User: The target is myotubularin related protein 7, or possibly one domain of it, and the binder is a nanobody.

Target sequence: MEHIRTPKVENVRLVDRVSPKKAALGTLYLTATHVIFVENSPDTRKETWILHSQISTIEKQATTATGCPLLIRCKNFQIIQLIIPQERDCHDVYISLIRLARPGS

Starting nanobody: QVQLQESGGGLVQPGGSLRLSCAASGSVSSIGAMGWYRQAPGKQRELVAAIYLGDFTNYADSVKGRFTISRDNAKNTVYLQMNSLKPEDTAVYYCTAKNMYTLELYWGQGTQVTVSS

Where does it sit?

Reply: The site combines the target's strand residues S56, T57, L71, R73, C74 and I79 with its loop residues R17 to K21 and K75 to F77. Numbering is sequential along each chain, without antibody conventions. Below, replaced residues are always the nanobody's, and their contact partners are the target's. All structures and outcomes are computed predictions of the interface, not measurements.

User: The first round is G35W+T57Q. G35 in CDR1 grazes F77, and the backbone of T57 in CDR2 hydrogen-bonds to R73. What happens?

Reply: Computed binding goes down. The pose changes, leaving W35 brushing R45 and E47, and Q57 without a steady partner. Tryptophan may be too bulky for the original fit.

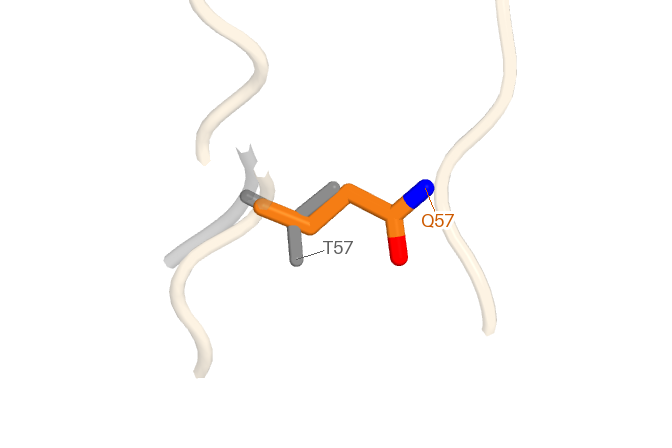
T57Q, with the old binder overlaid on the new pose, shows the old side chain in gray and the new in orange; target residues, blue elsewhere, are too distant to draw. Each close-up shows one of several predicted models, with close polar atoms joined by dashes; a bond that most other predictions lack is treated as absent in the text.

User: What about G35A+L103G+L105V? In CDR3, L103 skims V18 and S19, while L105 rests against F77.

Reply: It ranks worse than the start, with no reliable pose. Shortening both leucines may remove hydrophobic cover, though G35A could contribute.

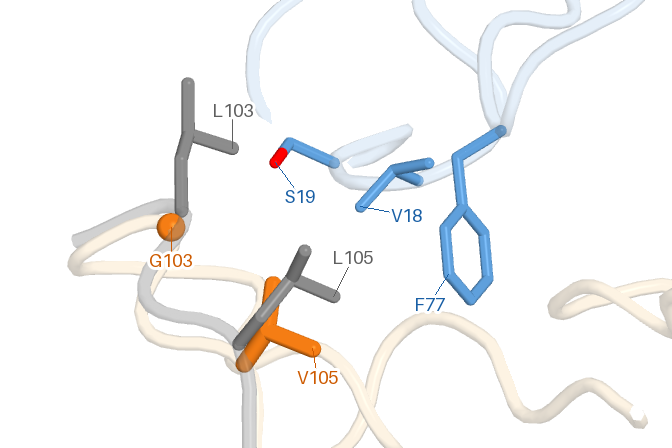
L103G+L105V is shown with target V18, S19 and F77.

User: And L53R+N58G, in CDR2? L53 leans on P20; N58 lies against R73 and hydrogen-bonds to the C74 and N76 backbones.

Reply: This is predicted to weaken binding greatly, and the model cannot place the nanobody confidently. Glycine lacks asparagine's hydrogen-bonding amide, a plausible cause.

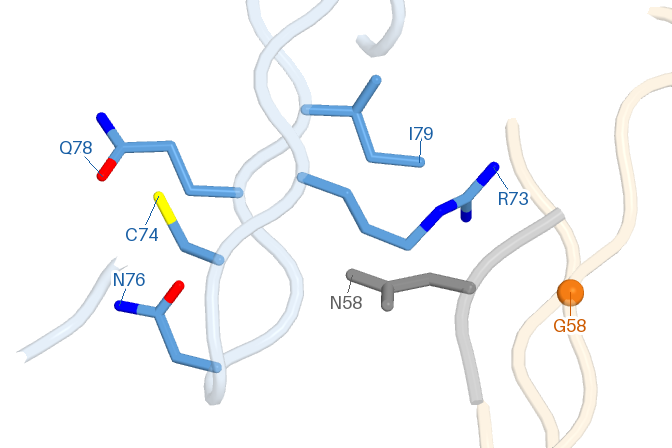
N58G is shown with target R73, C74 and N76.

User: How does A33Y fare? A33 in CDR1 touches F77.

Reply: Computed binding goes down sharply, and no dependable pose emerges. Tyrosine probably fills space that the target's ring needs.

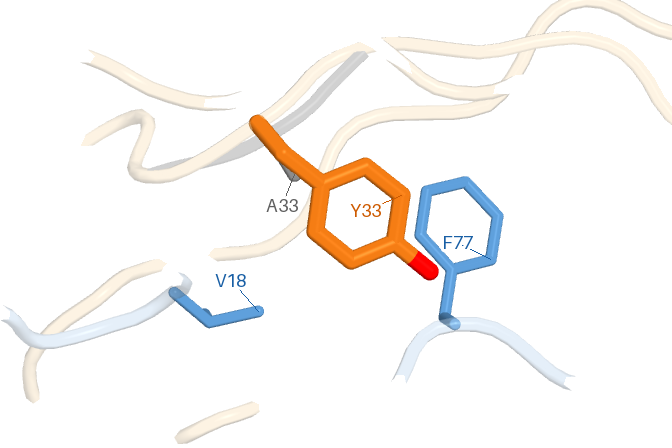
A33Y, overlaid on the earlier pose, is shown with target V18 and F77.

User: N99Q lengthens a CDR3 residue that only brushes V18. What follows?

Reply: It ranks better and becomes the current lead. Q99 still just brushes V18, but the nanobody's backbone hydrogen bond to S19 moves from M100 to Y101. The benefit may be indirect, through a resettled loop.

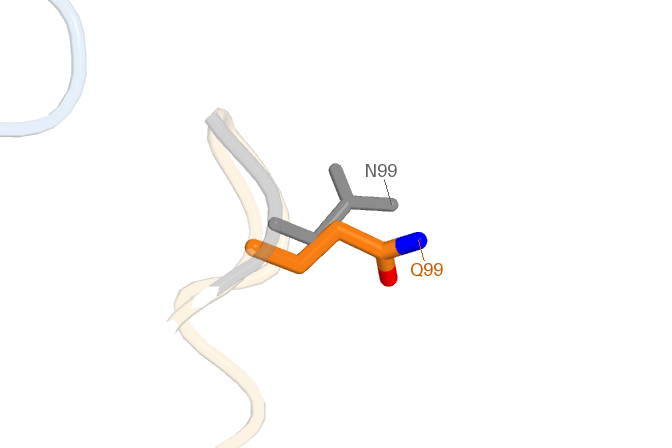
N99Q is shown with no target residue near enough to draw.

User: What does M34L+L53K do? M34 in CDR1 hardly reaches F77, and L53 contacts P20.

Reply: Computed binding goes up, so both carry forward. L34 stays marginal, and K53 still meets P20, as lysine's hydrocarbon stem allows. The nanobody's L47 gains contact with F77, while its Y52 loses R17. These shifts don't clearly explain the gain.

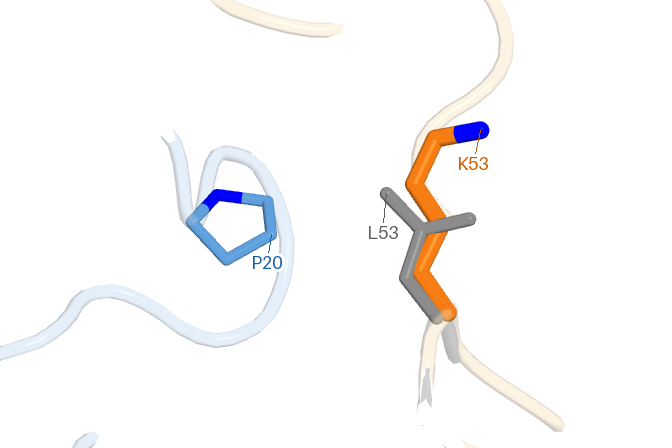
L53K is shown with target P20.

User: Now take L34M+G54E+F56L. L34 grazes F77; in CDR2, G54 has no steady partner and F56 covers R17 and L71.

Reply: The combination is predicted to strengthen binding and becomes the current lead. The restored M34 stays peripheral, E54 forms a salt bridge with R17, and L56 adds I79 to its partners. The nanobody's Y101 gains a hydrogen bond to the P20 backbone, while its N58 loses the one to N76. Charge pairing and leucine's fit could both help, but neither is isolated.

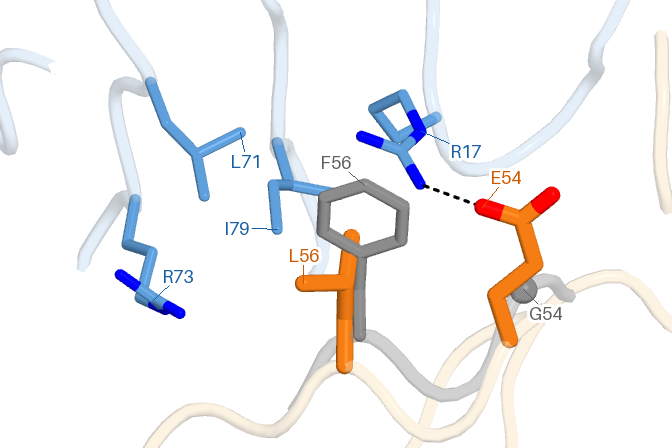
G54E+F56L is shown with target R17, L71, R73 and I79.

User: What about K53F+K98W? K53 rests on P20, and K98 in CDR3 lies against V18 and F77.

Reply: It ranks far worse than the current lead, and its pose is uncertain. Tryptophan may not fit where a slender, flexible lysine does, though both replacements add bulk.

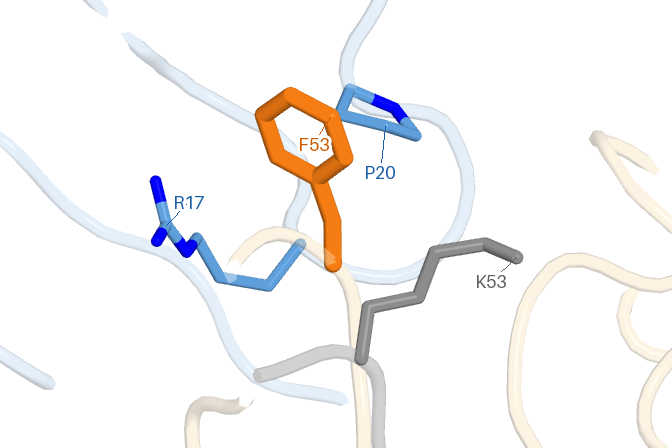
K53F is shown with target R17 and P20.

User: And Y52M? Y52 in CDR2 contacts V18, F77 and I79, and hydrogen-bonds to the F77 backbone.

Reply: Computed binding goes down steeply. M52 keeps V18 and I79 but loses both the packing and the hydrogen bond with F77. Hydrophobic character alone seems insufficient without tyrosine's ring and hydroxyl.

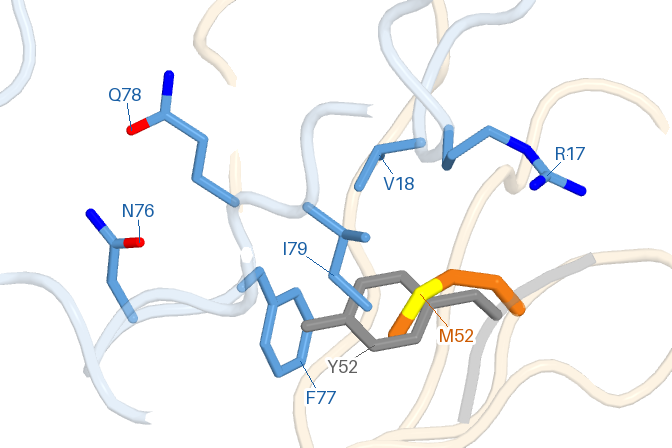
Y52M is shown with target V18, F77 and I79.

User: How about A33L+L56M+N58Q? A33 touches F77, L56 spans R17, L71 and I79, and N58 engages R73 and the C74 backbone.

Reply: These are predicted to weaken binding greatly, leaving no trustworthy pose. Crowding at 33 would echo A33Y, although the other replacements may share responsibility.

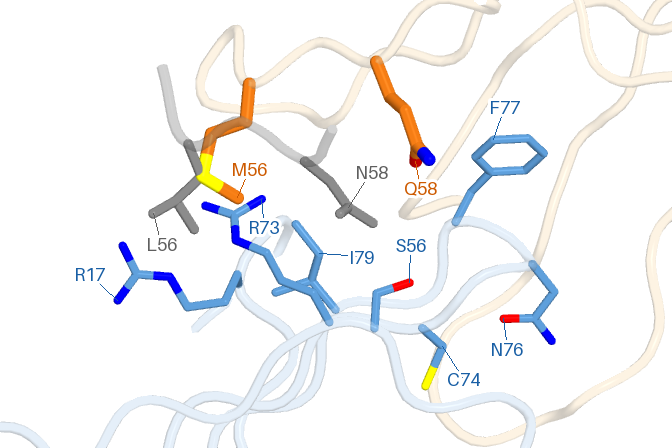
L56M+N58Q is shown with target R17, R73, C74 and I79.

User: G32R adds a side chain in CDR1, where glycine skims V18. How does it rank?

Reply: It ranks far worse. R32 does pack against V18, but the nanobody's K53 loses P20, its M100 loses S19, and its Y101 loses the backbone hydrogen bond to S19. Arginine seems to push that target loop away.

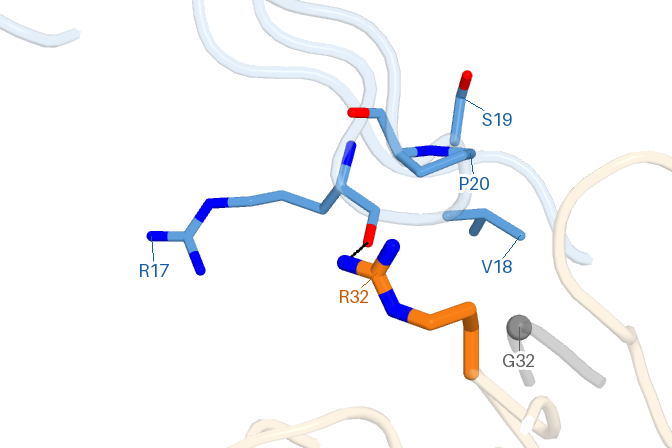
G32R is shown with target R17, V18, S19 and P20.

User: What of K53F+L56F+N58D? K53 meets P20, L56 meets R17, L71 and I79, and N58 meets R73 and C74.

Reply: Computed binding goes down heavily. F53 keeps P20 and adds a backbone hydrogen bond with R17, but F56 loses I79. D58 stays on R73 without bonding to C74, plausibly because aspartate cannot donate to a backbone carbonyl. The nanobody's L47 also leaves K75 and N76, and its K98 replaces its Y52 in bonding to the F77 backbone.

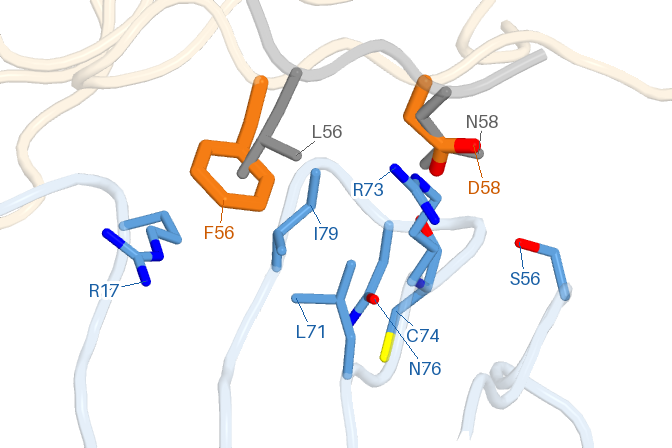
L56F+N58D is shown with target R17, L71, R73, C74 and I79.

User: What does Y52G do, given that tyrosine's contacts with V18, F77 and I79?

Reply: It is predicted to weaken binding severely, and no credible pose remains. Glycine presumably forfeits even the packing that methionine retains.

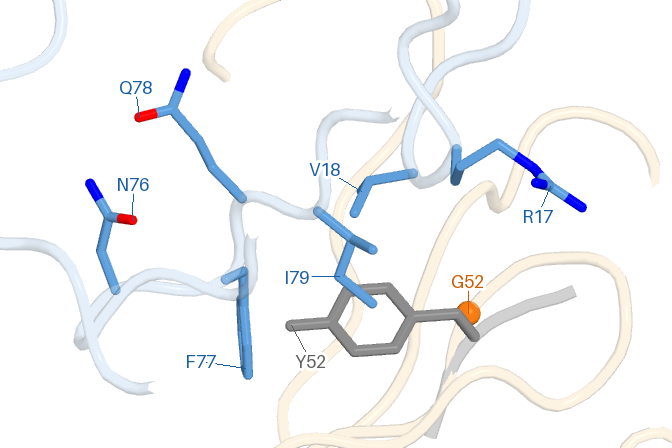
Y52G is shown with target V18, F77 and I79.

User: And A33L+T96G+Y101K? A33 and CDR3's T96 touch F77. Y101 lies against S19 and hydrogen-bonds to it and the P20 backbone.

Reply: The variant ranks far worse, without a reliable pose. Disturbing either the pocket around F77 or the hold on S19 and P20 could account for that.

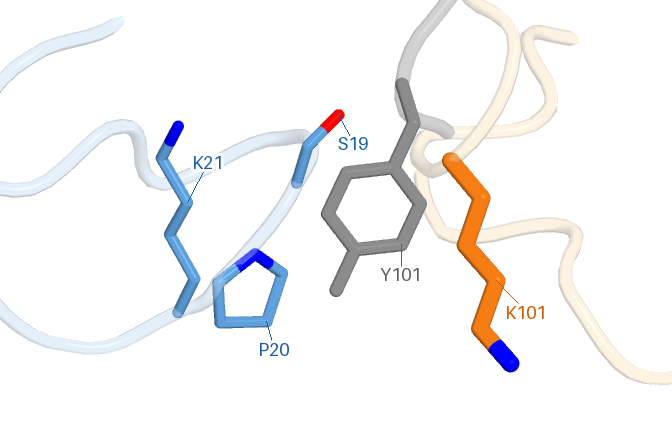
Y101K, overlaid on the earlier pose, is shown with target S19, P20 and K21.

User: How does M34E+K53F+L56F fare? M34 grazes F77, K53 contacts P20, and L56 contacts R17, L71 and I79.

Reply: Computed binding goes down. E34 stays marginal, F53 adds V18, and F56 again misses I79. The nanobody's N58 regains its hydrogen bond to N76, while its Y101 loses the one to P20. The drop is smaller than with N58D beside the same phenylalanines, hinting that asparagine matters.

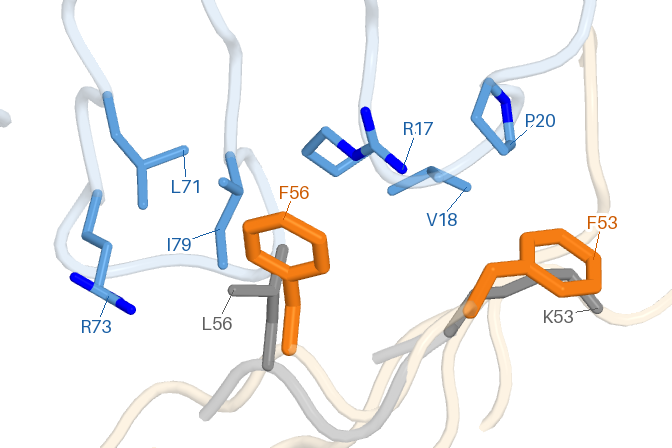
K53F+L56F is shown with target V18, P20, R17, L71 and I79.

User: What about Y52R+Y101R? Y52 engages V18, F77 and I79; Y101 engages S19 and P20.

Reply: The pair ranks far worse, and the model finds no convincing pose. Arginines probably suit neither the hydrophobic patch nor a site already rich in positive charge.

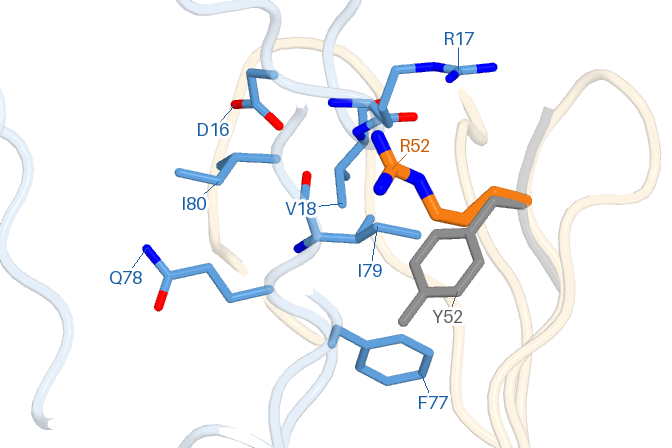
Y52R, overlaid on the earlier pose, is shown with target R17, V18, F77 and I79.

User: And K53E+K98Y, where K53 touches P20 and K98 touches V18 and F77?

Reply: Computed binding goes down sharply. E53 keeps P20, but Y98 retains only V18. The nanobody's Y101 loses its packing on S19 and its hydrogen bond to P20. Together with K98W, this suggests rings fit poorly at 98, though both rounds also change 53.

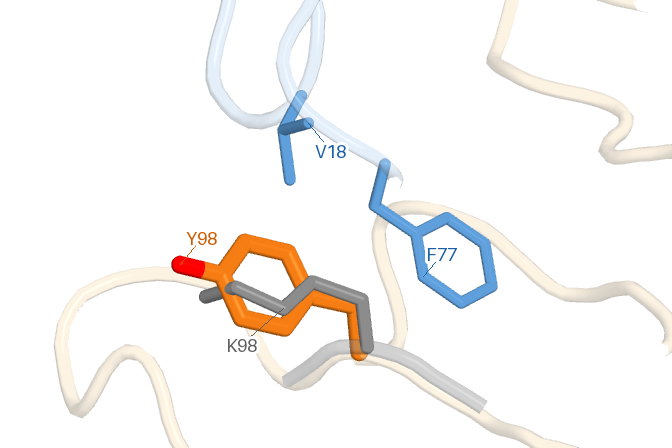
K98Y is shown with target V18 and F77.

User: Which design is best overall?

Reply: The current lead, carrying L53K+G54E+F56L+N99Q, ranks far better than the start and has a confidently predicted interface.

Its sequence: QVQLQESGGGLVQPGGSLRLSCAASGSVSSIGAMGWYRQAPGKQRELVAAIYKEDLTNYADSVKGRFTISRDNAKNTVYLQMNSLKPEDTAVYYCTAKQMYTLELYWGQGTQVTVSS

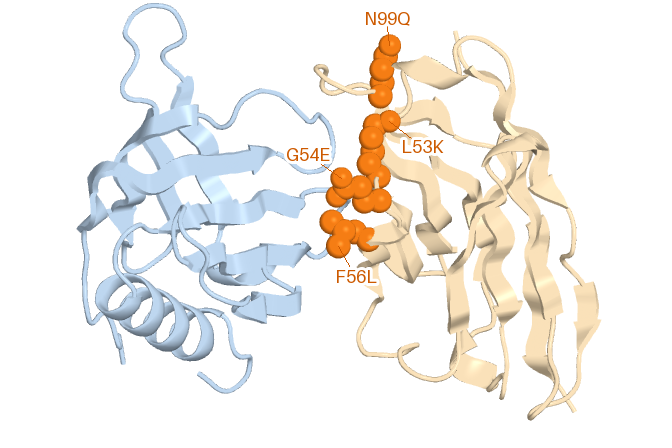
The final complex shows the target in pale blue, the nanobody in pale orange and the side chains changed from the start as orange spheres.

User: So what does this target want from a binder?

Reply: The predictions favor a snug pocket for the target's F77, lined by the nanobody's A33, Y37, A50, Y52, T96, K98 and L105. The clearest preferences, from single replacements, are small residues at 32 and 33, tyrosine at 52, and glutamine over asparagine at 99.

Combined replacements more tentatively favor an acid at 54 opposite the target's R17, leucine at 56 reaching L71 and I79, and asparagine at 58 bonding to the C74 backbone. They also support lysines at 53 and 98, and tyrosine at 101 against the target's S19 and P20.

The predictions disfavor crowding the pocket, stripping its lining, or adding one contact at the expense of the hold on the neighboring target loop.